We begin with a 73-residue helical minibinder lying against the helices of its target, the PTS lactose/cellobiose transporter subunit IIA from Bombilactobacillus bombi.

Here is the target sequence: MNDKLVSIAMNIILHAGDARKLISEAGDNIANLQLNKAEKKLQSAHESILLAHKAQTNLLQKEANGENIPYSILFNHAQDTLMATTTEFNCTKQLIKLVKTFIKNKQEEDIK

And here is the starting design: SEVREFLEERLEILEAYAERLENGGELSDEELIAVASDPNPALVEAIRGLSSEELYRALASAMRTIRDALAAD

Backbone model:
């Protein structure tokens, strides 16, 4: 029975971790003004976030059905990682918007 | 597509780790960090506390979710 709960926690960790790495790479792309690459990285990151959320929903359903979800570093880390990753994703999307605005304003200034 | 290429690359990596575990091998601390994409020593120790069978099943489960995502696309 613990095998299924461990697998769920590991799925959250694996998929959220993958997304977090892709988000970091998107940040590097933004720093180099490679915004199209950054957006493509975020598309892959979003897919991994969705996979992590699917695993989290499975965990929440088991708890709601009365299964005892043991306290452990593994489970706490899984939940913390998914929350942090989701926040980093949203922040990176806003950073792309900011940079696009900055580029547009600079291009309009140079035309003058 | 970028999503498909990412999922295929990730699947390959997980398959290699799962094959090593199936053959009686182990993952190094650095490989466990790569699995979690997190260098946290407490997490690495928690993952190391899993049996090889538990870790293999977790990787197999993650691979199944990736394969399902690839099939839907």
């Amino acid at each position: 029975m613990n095998d299924k709960l461990v697998s769920i926690a590991m799925n959250i960790i694996l998929h959220a971790g993958d997304a977090r790495k892709l988000i970091s790479e998107a940040g590097d792309n933004i720093a180099n003004l490679q915004l199209n690459k950054a957006e493509k990285k975020l598309q892959s990151a979003h897919e991994s976030i969705l996979l992590a959320h699917k695993a989290q929903t499975n965990l929440l359903q088991k708890e709601a059905n009365g299964e005892n979800i043991p306290y452990s570093i593994l489970f706490n880390h899984a939940q913390d990682t998914l929350m942090a990753t989701t926040t980093e994703f949203n922040c990176t999307k806003q950073l792309i918007k900011l940079v696009k605005t900055f580029i547009k304003n600079k291009q309009e200034e140079d035309i003058k | 597509s970028e999503v498909r290429e990412f999922l295929e690359e990730r699947l390959e990596i997980l398959e290699a780790y799962a094959e090593r575990l199936e053959n009686g091998g182990e993952l190094s601390d650095e490989e466990l960090i790569a699995v979690a994409s997190d260098p946290n020593p407490a997490l690495v120790e928690a993952i190391r506390g899993l049996s090889s069978e538990e870790l293999y099943r977790a990787l197999a489960s993650a691979m199944r979710t990736i394969r399902d995502a690839l099939a839907a696309d």

The binder's first helix faces a largely polar stretch, where V3 and L7 rest against target E47, F6 covers target D18, L22 and S44, and R10 forms a salt bridge with target D18. The middle of the binder meets greasier ground, including target M10, I13 and L14, while the fourth helix reaches target D3, N11 and H15.

Every structure and effect on binding here is computed, by predicting the complex and assessing its interface; nothing is measured. Each step makes one or more replacements in the parent, the best binder design so far.

We start with L7N/E54M, and predicted affinity decreases. In the parent, L7 leans on target E47, and E54, in the fourth helix, sits near the like charge of target D3. The variant cannot be placed reliably, so we have no new contacts to read. Any relief from removing the acid may be outweighed by losing the leucine, but we cannot separate the two.

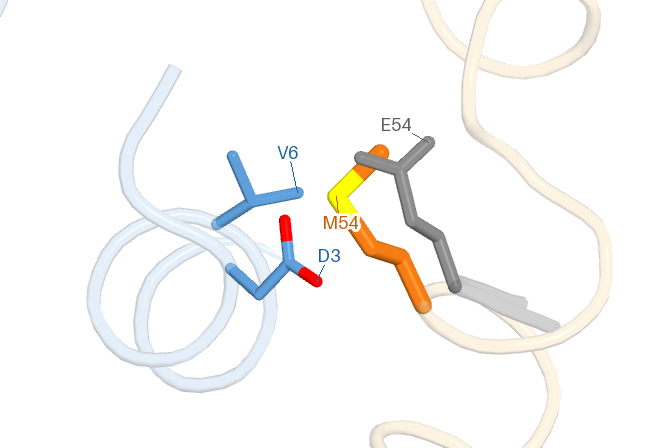
E54M beside target D3 and V6, with the old side chain in gray, the new one in orange and target residues in blue. Only one of the repeated predictions is pictured each time, with dashes for its possible hydrogen bonds; the text goes by what most predictions agree on, which may be fewer bonds.

Next comes V3Q, which is expected to hurt. The valine, near the start of the first helix, nestles against target Q43 and E47, and with glutamine the binder's position becomes uncertain. Those polar neighbors have carbon stems, which a compact valine may cover better than a long, flexible amide.

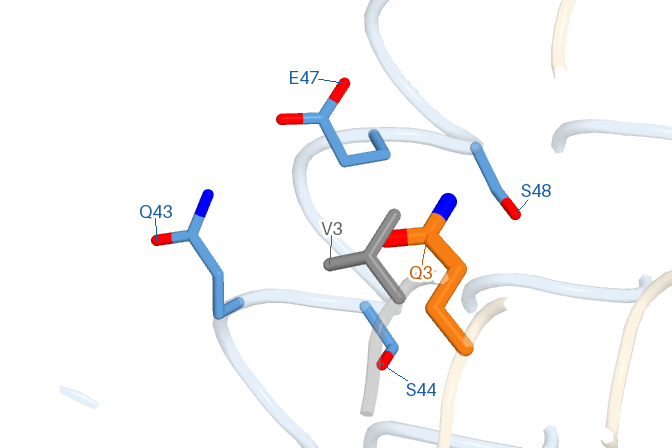
V3Q with target Q43, S44, E47 and S48.

S37Y is disfavored by the calculation. This serine lies in the loop after the second helix, right against target G17. A glycine lets a partner come very close, so a tyrosine ring plausibly lacks room, though there is no trustworthy model of the variant to confirm it.

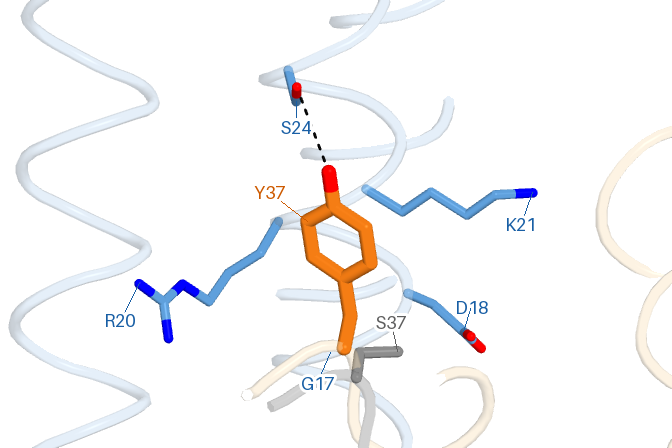
S37Y near target G17, D18, R20, K21 and S24.

The pair D38L/E54R is predicted to diminish binding. Leucine cannot keep the hydrogen bond from the binder's loop residue D38 to target H77. Arginine could in principle pair with target D3, but no dependable arrangement emerges, and either replacement could be responsible.

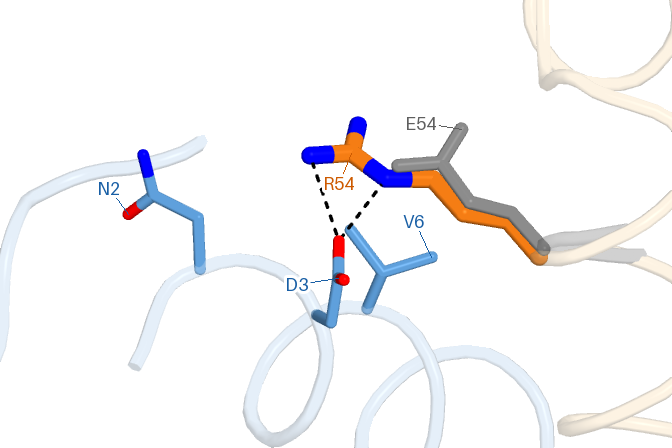
E54R with target N2, D3 and V6.

Now take V3L: predicted affinity decreases sharply. The valine's fit against target Q43 and E47 gives way to a complex that the calculation cannot settle. Leucine is hydrophobic too, so shape is the likelier issue, since it reaches farther and branches one carbon later.

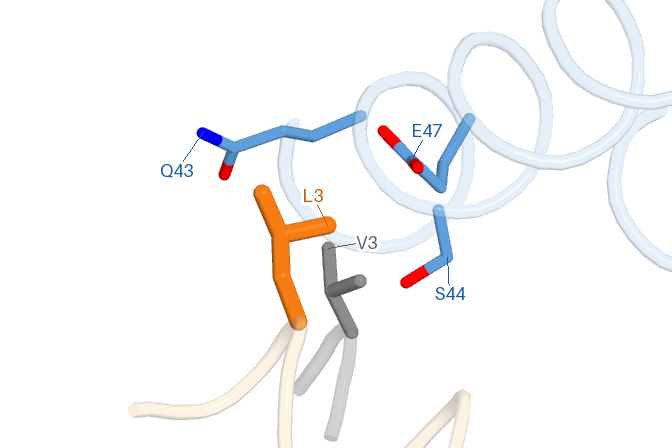
V3L beside target Q43, S44 and E47.

A69G is predicted to be harmful. The alanine, late in the fourth helix, only grazes target E47 and L51, yet without it the binder has no clear placement. Such light contact explains little; glycine's tendency to loosen a helix is one possible cause.

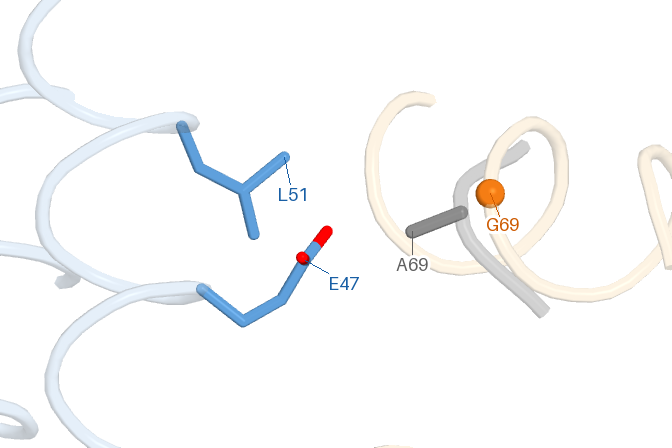
A69G with target E47 and L51.

With L50F, the calculation again favors the parent. L50 sits in the loop before the fourth helix, touching target V6 and M10. Phenylalanine keeps the greasy character but yields no convincing complex, which suggests that this patch takes a branched aliphatic side chain more readily than a large, flat ring.

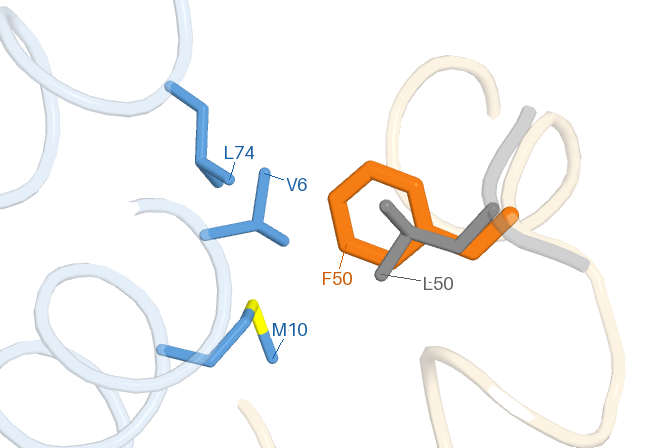
L50F among target V6, M10 and L74.

V35I is predicted to be harmless, with no real gain. In the second helix, valine and isoleucine both lie against target L14, so the added carbon finds no new partner. The starting design remains the parent.

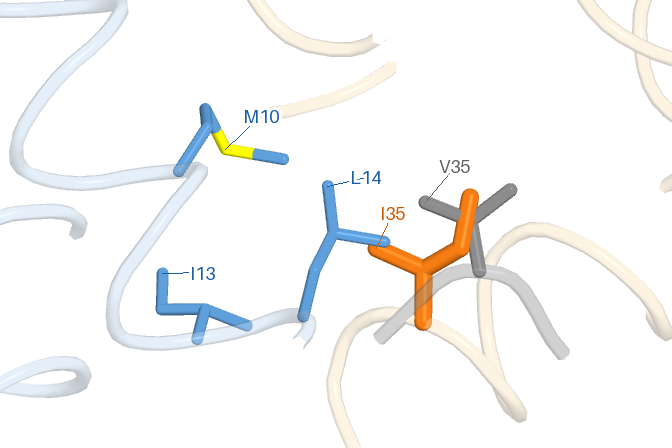
V35I near target M10, I13 and L14.

Then we have R20K, and predicted affinity increases. Neither arginine nor lysine at this position in the binder's first helix keeps any lasting contact with the target, so the contacts do not explain the gain. R20K is carried forward.

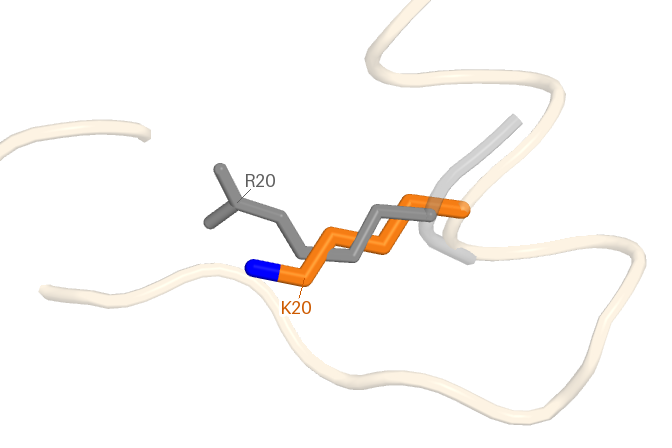
The binder's R20K, with no target residue close enough to be drawn.

On that parent, A36T is predicted to boost binding greatly. The alanine, in the second helix, merely brushes target I13, L14, G17 and D18. Threonine settles against target I13, and next door the binder's S37 gains contact with target K21. A reasonable reading is that the small branched side chain fills a gap, offering a methyl group to the isoleucine and seating the neighboring loop more closely. A36T joins R20K in the parent.

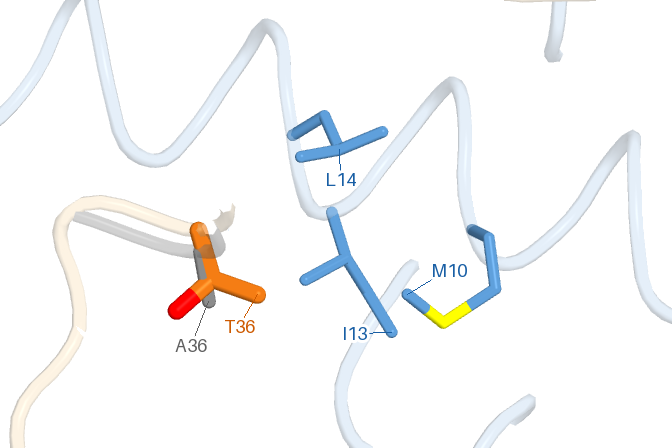
A36T with target M10, I13 and L14.

The step L7T/L43Q is expected to hurt badly. Threonine loses the leucine's hold on target E47, and the start of the helix changes partners: binder E2 leaves target K40, and binder V3 trades target Q43 and E47 for S44. In the third helix, Q43 keeps the contact with target I13 but loses target H77. Both leucines give way to polar side chains and both sites lose packing, so we cannot blame one alone.

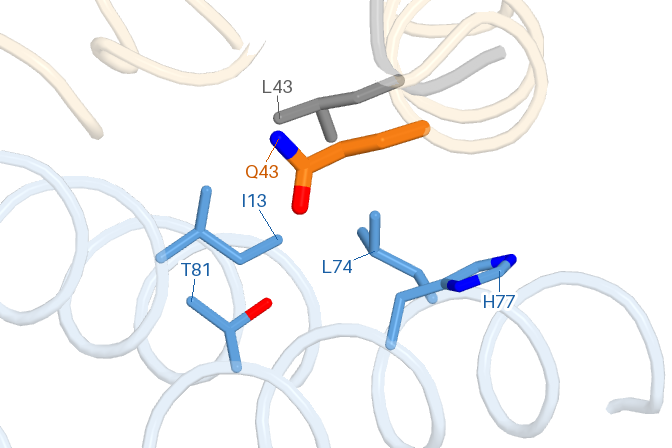
L43Q among target I13, L74, H77 and T81.

V3R is disfavored by the calculation. Arginine does make a salt bridge with target E47, but it gives up the valine's contact with target Q43. Meanwhile binder F6 loses target S44, binder L7 loses target E47, and binder S37 loses target K21. The charge pair apparently does not repay the disturbed packing. Notice that glutamine, leucine and arginine differ in chemistry, yet all are longer than valine.

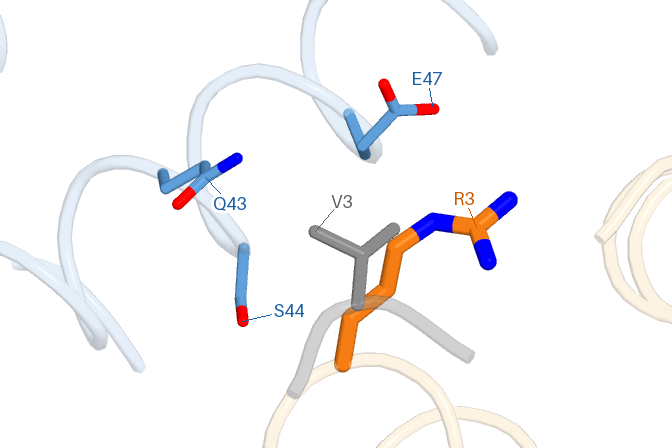
V3R beside target Q43, S44 and E47.

N40D/S61D is predicted to be helpful. In the loop before the third helix, N40 hardly reaches target H77, whereas D40 rests against it. In the fourth helix, the serine's hydrogen bond to target N11 is exchanged for one from D61 to target S7.

Elsewhere, binder E2 gains a backbone hydrogen bond with target S44, and the binder's own L14 meets target L14 as binder V35 slips away from it. Binder E53 also comes near the like charge of target D3. Aspartate can suit both a histidine neighbor and a hydroxyl donor, but the gain may come from either replacement or from the wider adjustment. Both are carried forward.

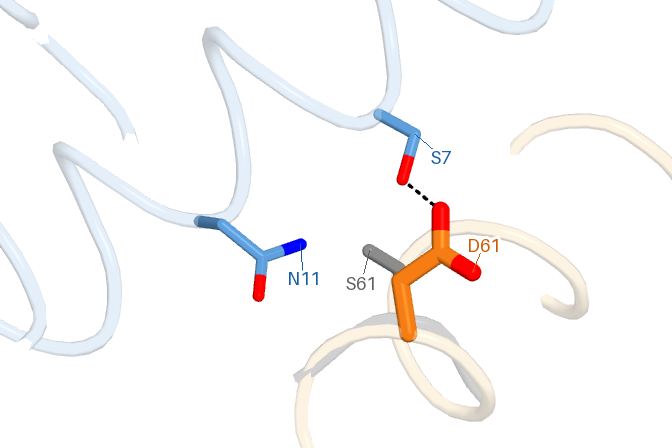
S61D with target S7 and N11.

With A46L/I66Y, predicted affinity decreases. Leucine in the third helix touches target I73, just as alanine does. In the fourth helix, tyrosine keeps the isoleucine's contact with target H15, adds target L14 and L51, and hydrogen bonds to target D18; binder E54 also picks up target V6. But binder D38 and D40 both lose target H77, and the backbone bond between binder E2 and target S44 disappears. Perhaps the added bulk wins local contacts at the expense of more valuable ones, though we cannot say which replacement does it.

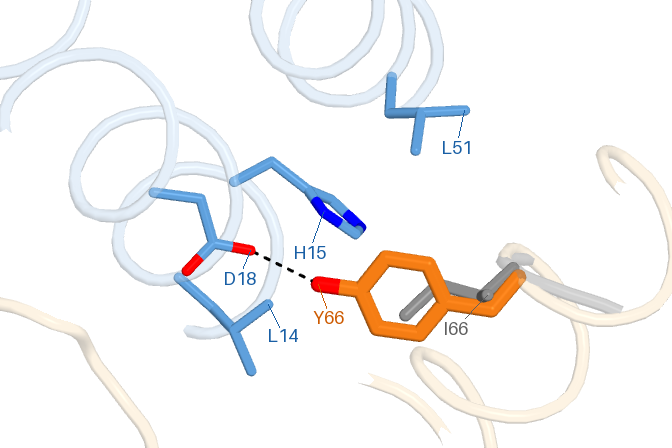
I66Y among target L14, H15, D18 and L51.

E54F is strongly disfavored by the calculation. The like-charge encounter at this position is gone, and the ring lies against target D3 instead. Binder E53 moves away from that acid too, but binder D40 loses target H77 and binder A58 loses target S7. A large nonpolar ring is probably a poor neighbor for a carboxylate, which prefers water or a polar partner.

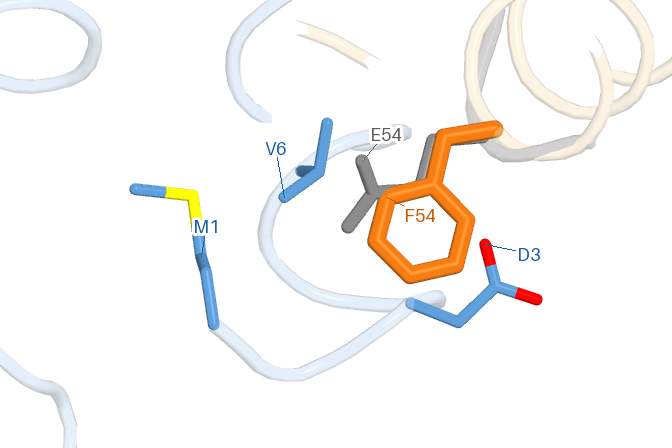
E54F near target M1, D3 and V6.

S37N leaves predicted affinity about where it is. In the current parent, the serine touches target G17 and K21 and hydrogen bonds to target D18. Asparagine preserves all of that and leans on D18 as well. A small polar side chain seems to fit where tyrosine does not, and the parent keeps its serine.

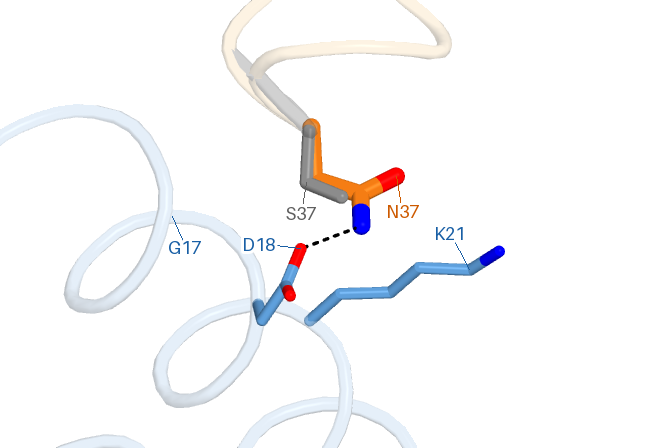
S37N with target G17, D18 and K21.

E54Q is expected neither to help nor to hurt. Glutamine turns the like-charge approach to target D3 into a hydrogen bond, which sounds attractive. The flat result suggests that the repulsion costs little, perhaps because water screens it. We keep E54.

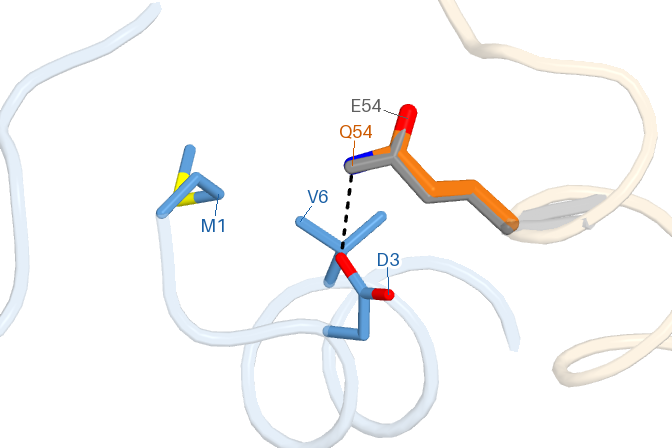
E54Q beside target M1, D3 and V6.

For V35I/E53R, the calculation shows no real preference. Isoleucine restores contact with target L14, which the valine now only skims, and arginine in the fourth helix turns repulsion from target D3 into a salt bridge. Against that, binder E2 and S37 lose their hydrogen bonds to target S44 and D18 respectively, and binder L14 parts from target L14. Gains and losses may simply cancel, and the parent stays.

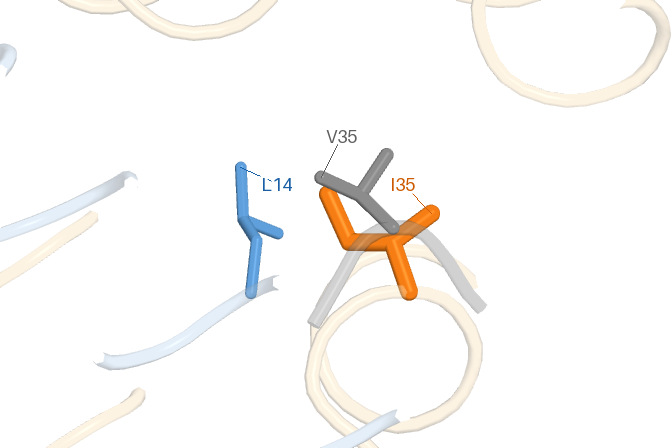
V35I with target L14.

L14Y is predicted to diminish binding severely. The parent's leucine, in the first helix, meets target L14, and with tyrosine no reliable complex is found. The likely reading is that a snug contact between leucines has no room for a larger ring with a polar tip.

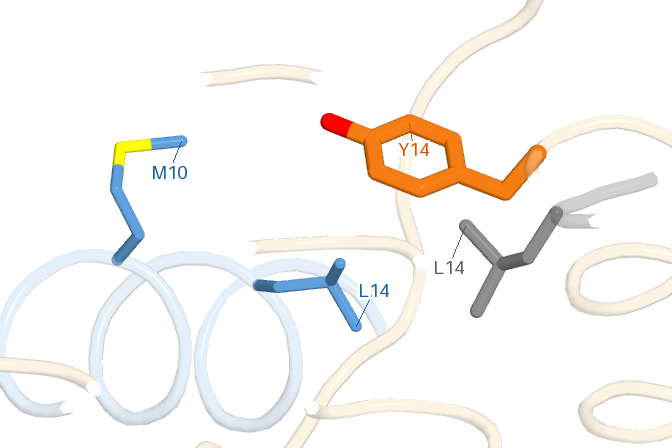
The binder's L14Y, laid onto the parent's pose, with target M10 and L14.

The best design overall therefore carries R20K/A36T/N40D/S61D, and the calculation favors it far above the starting design.

Here is its sequence: SEVREFLEERLEILEAYAEKLENGGELSDEELIAVTSDPDPALVEAIRGLSSEELYRALADAMRTIRDALAAD

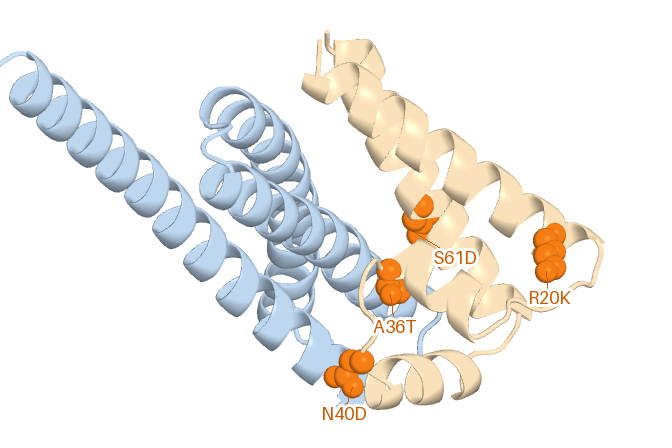
The whole final complex, with the target in pale blue, the binder in pale orange and the side chains that differ from the start as orange spheres.

So what does this target want from a binder? Along the first helix, the predictions favor a compact V3 against target Q43 and E47, and a leucine at position 14 against target L14. Between them, L7 appears worth keeping, though it is only ever replaced as part of a pair. F6 and R10 hold target D18 in both the starting and final models, with no alternatives tested.

In the middle of the binder, the clearest predicted gain comes from a small branched threonine at position 36, against target I13. Position 37 does best small and polar, as serine or asparagine. The aliphatic L43, I47 and L50 cover the patch around target V6, M10 and I13, while D38 and D40 meet target H77. D40 is favored together with D61, which hydrogen bonds to target S7, and binder K20 is favored for no visible reason. Near target D3, glutamate or glutamine serves equally at binder position 54, and no step that offers that acid a positive partner improves on its parent.

As for what to avoid, the predictions go against longer side chains at binder position 3, glycine at 69, and the aromatic rings tried at 14, 37, 50 and 54. They favor modest replacements that keep the surrounding fit, and a new salt bridge or hydrogen bond brings no predicted gain here when several existing contacts are lost along with it.